Reading a nanobody interface on a TfoX/Sxy protein

A loop phenylalanine, wedged in sequence between another phenylalanine and two glycines, marks the site on our target, a TfoX/Sxy family protein from Xanthomonadales (possibly one domain of it). The binder is a nanobody, numbered sequentially along its chain. Every complex here is a computer model, and every outcome a prediction rather than a measurement.

Target: MTQGRASKTNLASEYVAYIADQLSAHREVQVKRFFGGVALLANNIQFAIIMKDTLYFCVHPDNRQHYLDRGMGPFTYQTAKGTVSVQRYYEVPADILEDSEILASWMDIAMVDARQ

Starting nanobody: QVQLVESGGGLVQSGDSLRLSCTASGRDFSLLGMGWYRQAPGKRRELVADIDTEGYINYADSVKGRFTISRDNTKDTVYLQMNSLKPEDTAVYYCNAYDMEAERSYWGKGTQVTVSS

Co-folded model of the target and the binder:
Amino acid sequence: MTQGRASKTNLASEYVAYIADQLSAHREVQVKRFFGGVALLANNIQFAIIMKDTLYFCVHPDNRQHYLDRGMGPFTYQTAKGTVSVQRYYEVPADILEDSEILASWMDIAMVDARQ
Amino acid sequence: QVQLVESGGGLVQSGDSLRLSCTASGRDFSLLGMGWYRQAPGKRRELVADIDTEGYINYADSVKGRFTISRDNTKDTVYLQMNSLKPEDTAVYYCNAYDMEAERSYWGKGTQVTVSS
């Protein structure tokens, strides 16, 4: 039996508050608890997750190269059978977080990708 | 297709403890995030606790320090140990499983917990 570890990525997290503030300048964002982190929704579409204080956007396979070209990889988690890669979610580069216009553009693409 | 069966609910007095269990089938349990939600009459369903595949946990503020979620991957079971129960904990408790890779959520039928004064 495994007793769990407390997650630092939660609704009270400073990182979550920072990211939600940055994205909310562009669109209204809802933040919900989501296992070891949070999910971000806009227009009732889950377009992002934050896990271990790292932002991931939803990515359709057609747009995956956009992230790979910047050296970003998928969200991964550990199981008893090894590491699982979640190809649906890719890490958002830190330099994108610093540019509100580019971040907004990437958020809009993620919202389109989340619907597919 | 994931099936979830809850057990362990019942009627108890304020201050008592209960342990809920939820057994999952139809998918490799180690790949599932597991959680407990509750719904009291006239209220929305709310998260109580969840635990991911790596063992990271979230608790609702109202239960933190009193409830403990845990999982046993050898028995395909998630538990909720509920201590120091209060009348406001009265609700139907639902087991939830989430397959992040498939982006699919599964729900049990729920088990009633009633806490009397």

That phenylalanine is the target's F35, initially met by binder D50, D52, N58 and Y98. Each mutant is compared with the template, meaning the best design so far. Swaps are always in the binder.

Does I57->E improve recognition of the target? Prediction: no, recognition is essentially unaffected. In CDR2, I57 rests on target G4 and shares a backbone hydrogen bond with R5. Glutamate finds no lasting partner, but binder Y56 and M100 gain contacts, which may compensate. The template stays.

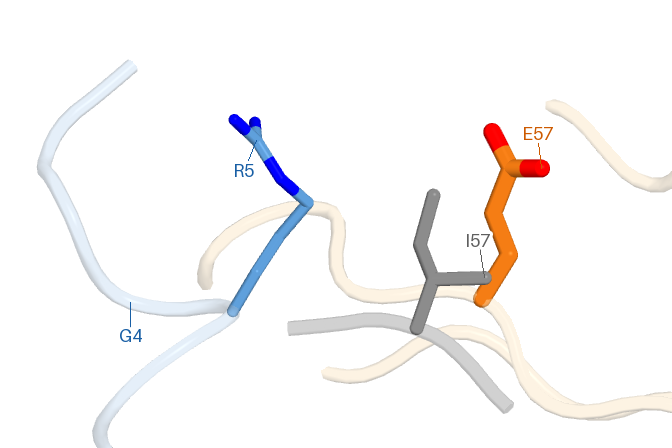
I57->E near target G4 and R5, with the old side chain gray, the new one orange and target residues blue. Each close-up shows one of several predicted models, with close polar atoms joined by dashes; only those that persist from model to model count as bonds in the text.

Would I regret ordering L31->R with Y59->R? Prediction: no, binding improves greatly. CDR1 position 31 trades packing against target T79 for a backbone hydrogen bond to Y77, while CDR2 position 59 only grazes target R33 either way. Binder N58 also gains a bond to the target's G37 backbone. Neither swap can claim the credit alone, and both enter the template.

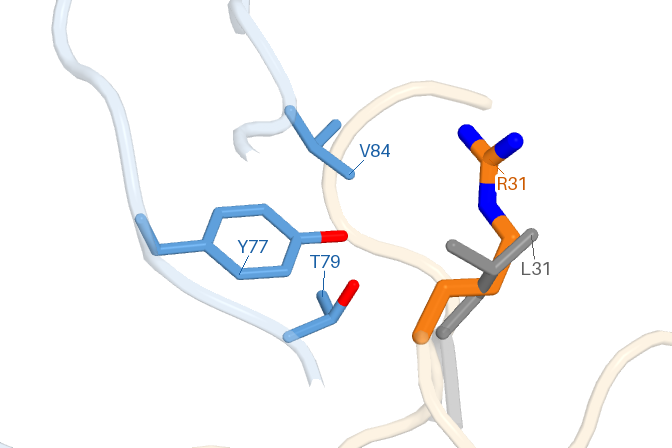
L31->R with target Y77, T79 and V84.

True or false: D52->L would outperform the template. Prediction: true, by a wide margin. This CDR2 aspartate lies against target G36, whereas leucine nestles among F35, F75 and Y77. An aromatic patch plausibly prefers a hydrophobic side chain to a charge that is costly to bury. The nanobody shifts, bringing its Y56 onto target M51, K52 and F75 and breaking the salt bridge from its D28 to K81. L52 is carried forward.

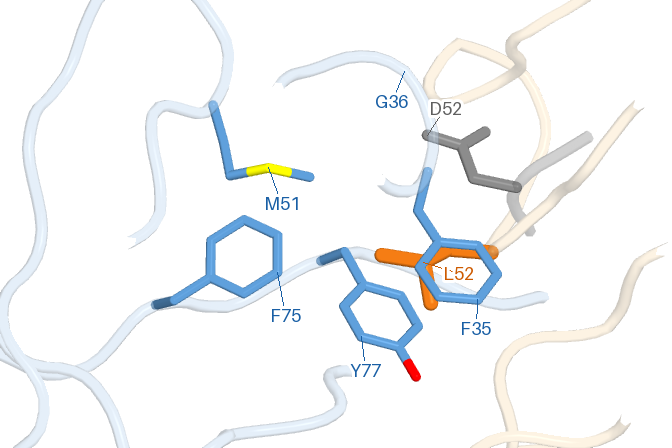
D52->L with target F35, G36, M51, F75 and Y77.

Do R31->M and M100->N together improve recognition? Prediction: no, it worsens sharply. In the shifted template, R31 lies on target V84 and bonds to the S85 backbone, while M100 in CDR3 packs against F34, F75 and V86. The mutant cannot be placed reliably. Asparagine seems a poor fit for those hydrophobic neighbours, but either swap could be responsible.

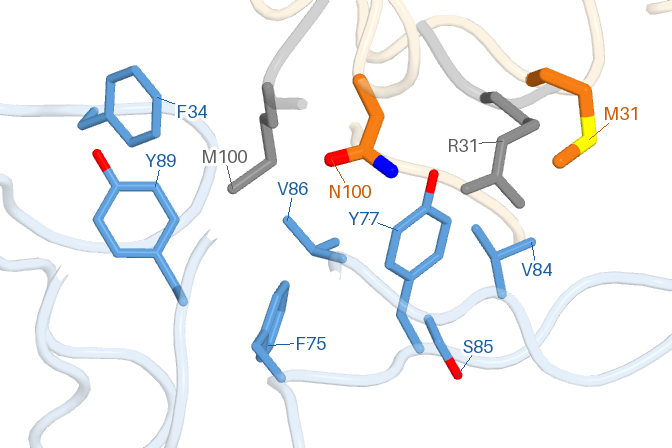
M100->N and R31->M with target F34, F75, V84, S85 and V86.

Is D50->E an order I'd regret? Prediction: probably, as binding gets much worse. D50 in CDR2 both touches target F35 and hydrogen-bonds to its backbone. With glutamate, no trustworthy arrangement emerges. The charge is unchanged, so the likely problem is reach: an extra carbon may carry the acid past its partner.

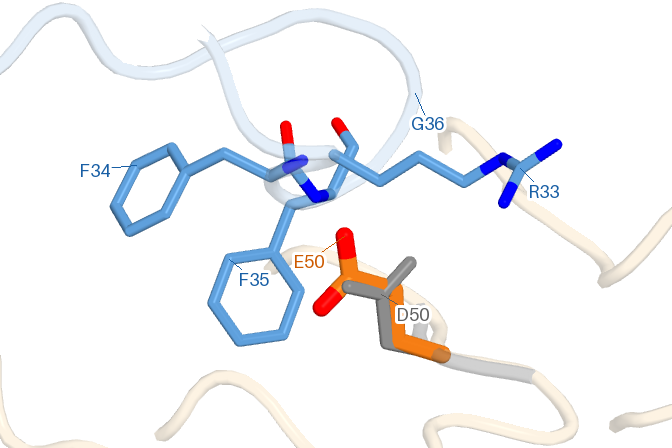
D50->E, laid onto the template's pose, with target R33, F34, F35 and G36.

True or false: E103->Q would beat the template. Prediction: true, it would bind better. This CDR3 glutamate forms a salt bridge with target R88. Glutamine gives that up, keeps the packing on R88 and the hydrogen bond to Y89, and adds a bond to the A114 backbone. An amide can donate hydrogen bonds as well as accept them, which may help here. Q103 joins the template.

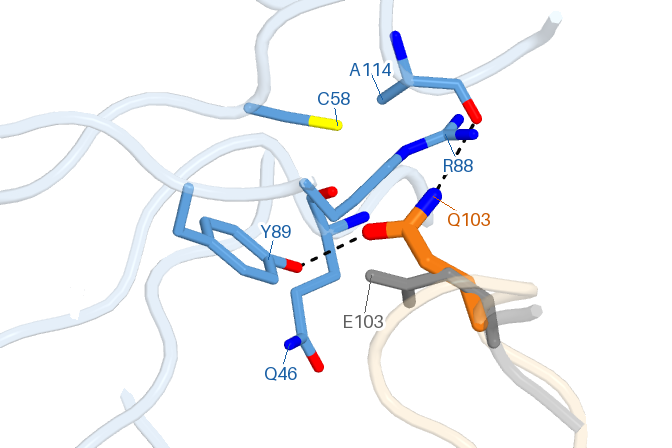
E103->Q with target R88, Y89 and A114.

Does I51->H improve recognition? Prediction: no, it stays about level. Both side chains at this CDR2 position merely brush target F35, so neither has much to offer it. The template keeps isoleucine.

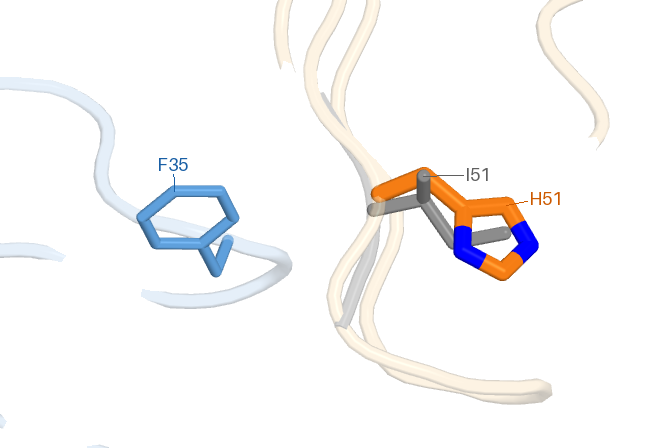
I51->H with target F35.

Would I regret R31->L with E101->R? Prediction: probably, since binding weakens. Leucine keeps the contact with target V84 but loses the bond to S85. In CDR3, E101 packs on target V86 and Q87 and hydrogen-bonds to the Q87 and R88 backbone, whereas arginine hardly reaches R88. Those lost bonds, and perhaps repulsion between arginines, could explain the drop, though the swaps are not tested separately.

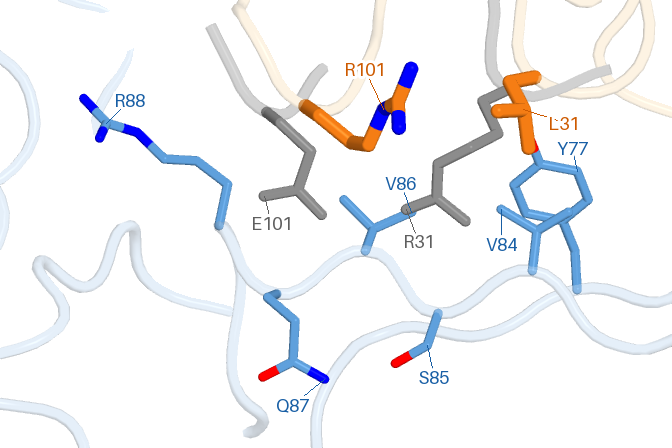
E101->R and R31->L with target V84, S85, V86, Q87 and R88.

True or false: S30->E with Q103->L would outperform the template. Prediction: false, the two roughly tie. In CDR1, E30 keeps serine's backbone bond to target Y77 and adds a hydrogen bond to T79 and a salt bridge to K81. L103 packs on target R88 and Y89 but forfeits glutamine's hydrogen bonds. Gains and losses may cancel, and neither swap is kept.

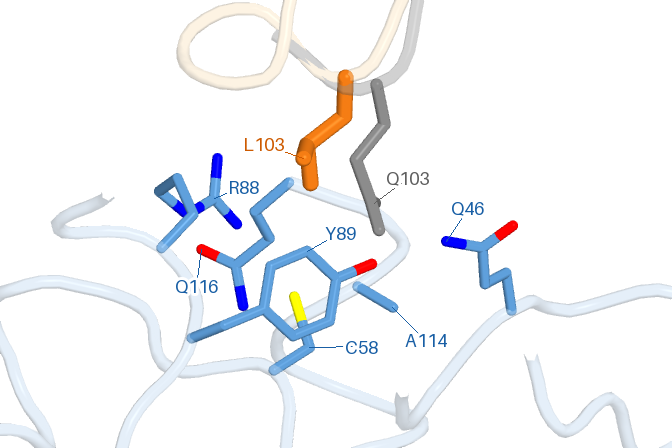
Q103->L with target R88, Y89 and A114.

Does I57->A improve recognition? Prediction: no, it hardly changes. By now position 57 only skims target F35 and G36, so trimming it removes little.

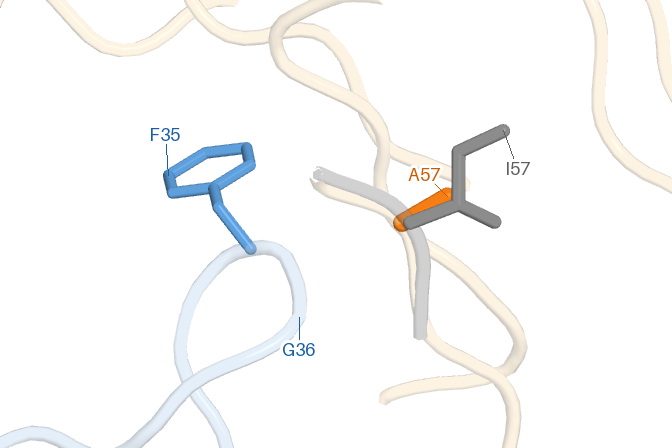
I57->A with target F35 and G36.

Is N58->D something I'd regret? Prediction: not really, binding is about the same. Both CDR2 side chains fit against target R33 and G36. Aspartate exchanges a hydrogen bond to the G36 backbone for a salt bridge with R33, apparently an even trade. N58 stays.

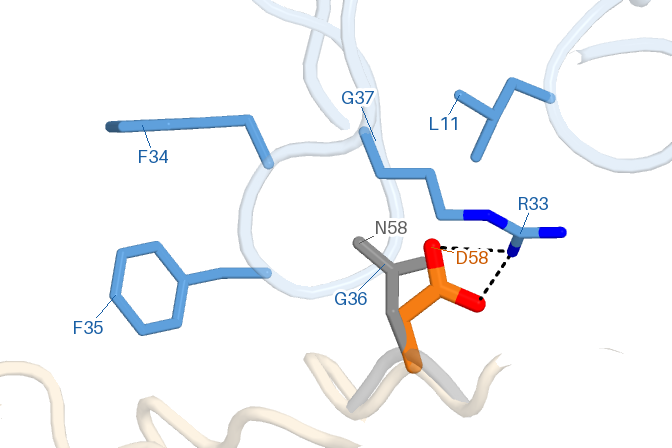
N58->D with target R33, G36 and neighbouring residues.

True or false: R59->D would beat the template. Prediction: false, they finish about even. Position 59 now bonds to target R33 through its own backbone, which survives the charge reversal. Its side chain seems to matter little.

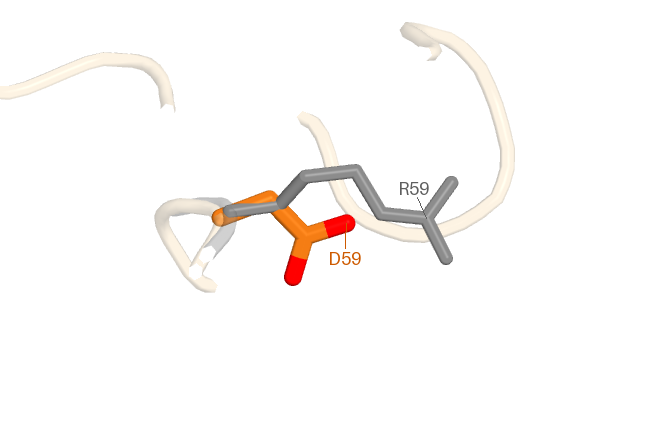
R59->D, with no target residue close enough to draw.

Does D50->A improve recognition? Prediction: no, recognition worsens. Alanine still touches target F35 but cannot hydrogen-bond to its backbone. With glutamate too long and alanine lacking a polar group, the inference is that this spot needs a precisely placed bonding partner.

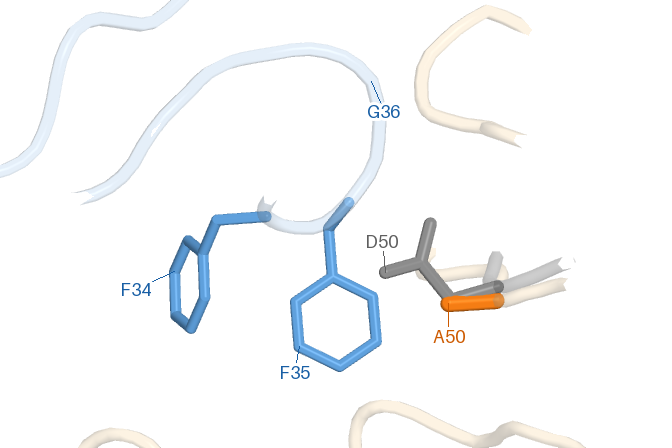
D50->A with target F34, F35 and G36.

Would I regret ordering I57->S? Prediction: not really, binding holds steady. Serine is as marginal to target F35 and G36 as isoleucine. Neighbouring binder N58 loses its hold on G36, with little apparent cost.

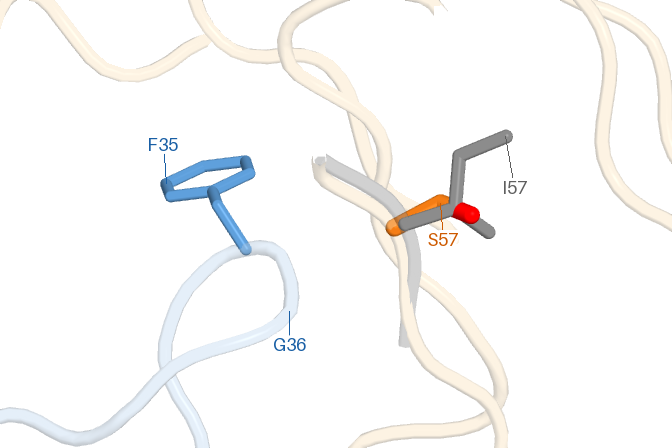
I57->S with target F35 and G36.

True or false: Y98->N would outperform the template. Prediction: false, it is roughly a draw. The smaller asparagine still contacts target F34 and F35, suggesting that this CDR3 position does not need an aromatic ring. Y98 remains.

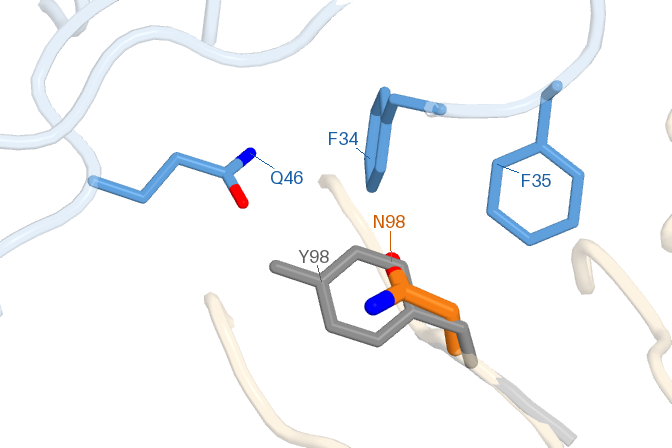
Y98->N with target F34, F35 and Q46.

Do G33->N and N58->Y improve recognition? Prediction: no, it becomes far worse. Binder G33 in CDR1 just grazes target F35, and N58 fits against target R33 and G36. The mutant yields no dependable complex. Both swaps add bulk beside the same loop, so crowding is plausible, but we cannot tell which is at fault.

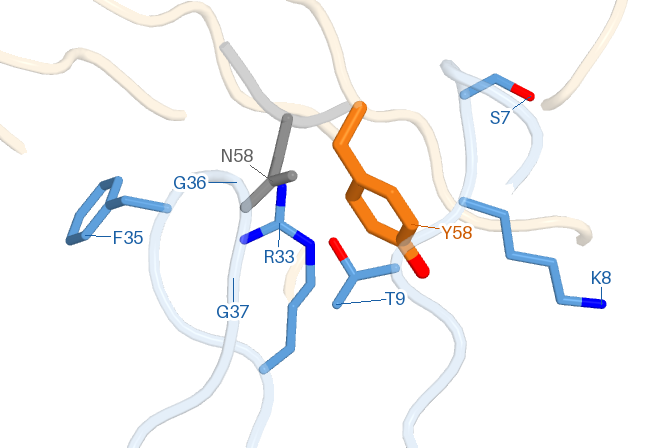
N58->Y with target R33, F35, G36 and G37.

Would I regret R31->K with R59->Y? Prediction: not really, binding is nearly unchanged. Lysine still rests on target V84, though without the S85 bond, and tyrosine keeps the backbone bond to R33. The tie hints that the earlier paired gain owed more to position 31 than to 59. The template stays.

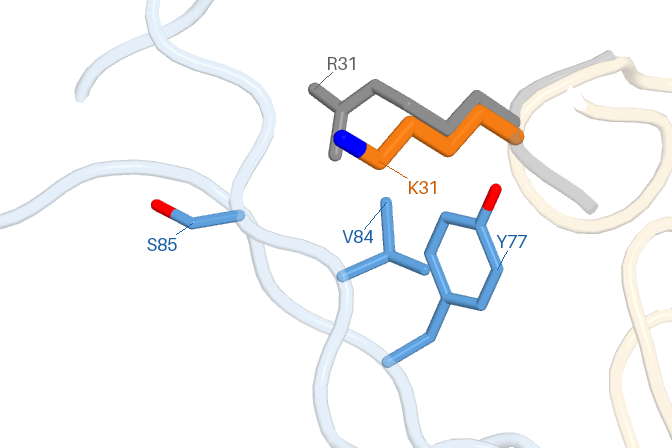
R31->K with target Y77, V84 and S85.

The best design overall carries L31->R, Y59->R, D52->L and E103->Q. It is predicted to bind far better than the starting nanobody, with a confidently modelled interface.

Final nanobody: QVQLVESGGGLVQSGDSLRLSCTASGRDFSRLGMGWYRQAPGKRRELVADILTEGYINRADSVKGRFTISRDNTKDTVYLQMNSLKPEDTAVYYCNAYDMEAQRSYWGKGTQVTVSS

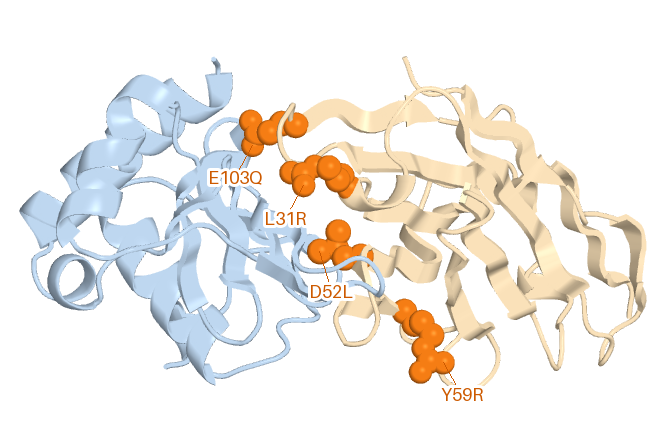
The final complex, with the target pale blue, the binder pale orange and the changed side chains as orange spheres.

What does this target want? The predictions favor a hydrophobic side chain at binder position 52, set among target F35, F75 and Y77, with Y56 packing alongside. They favor aspartate at 50, bonded to the F35 backbone, and glutamine over glutamate at 103, beside target R88, Y89 and A114. On less direct evidence from paired swaps, they favor a long basic residue at 31 over target V84, methionine at 100 against F34, F75 and V86, and glutamate at 101 along the Q87 and R88 backbone.

Binder positions 51, 57, 59 and 98 tolerate the swaps tried, and 58 accepts asparagine or aspartate. The predictions argue against aspartate at 52, lengthening or trimming D50, and adding bulk at 33 and 58 together. They also caution against chasing salt bridges, since the mutants that add one do no better.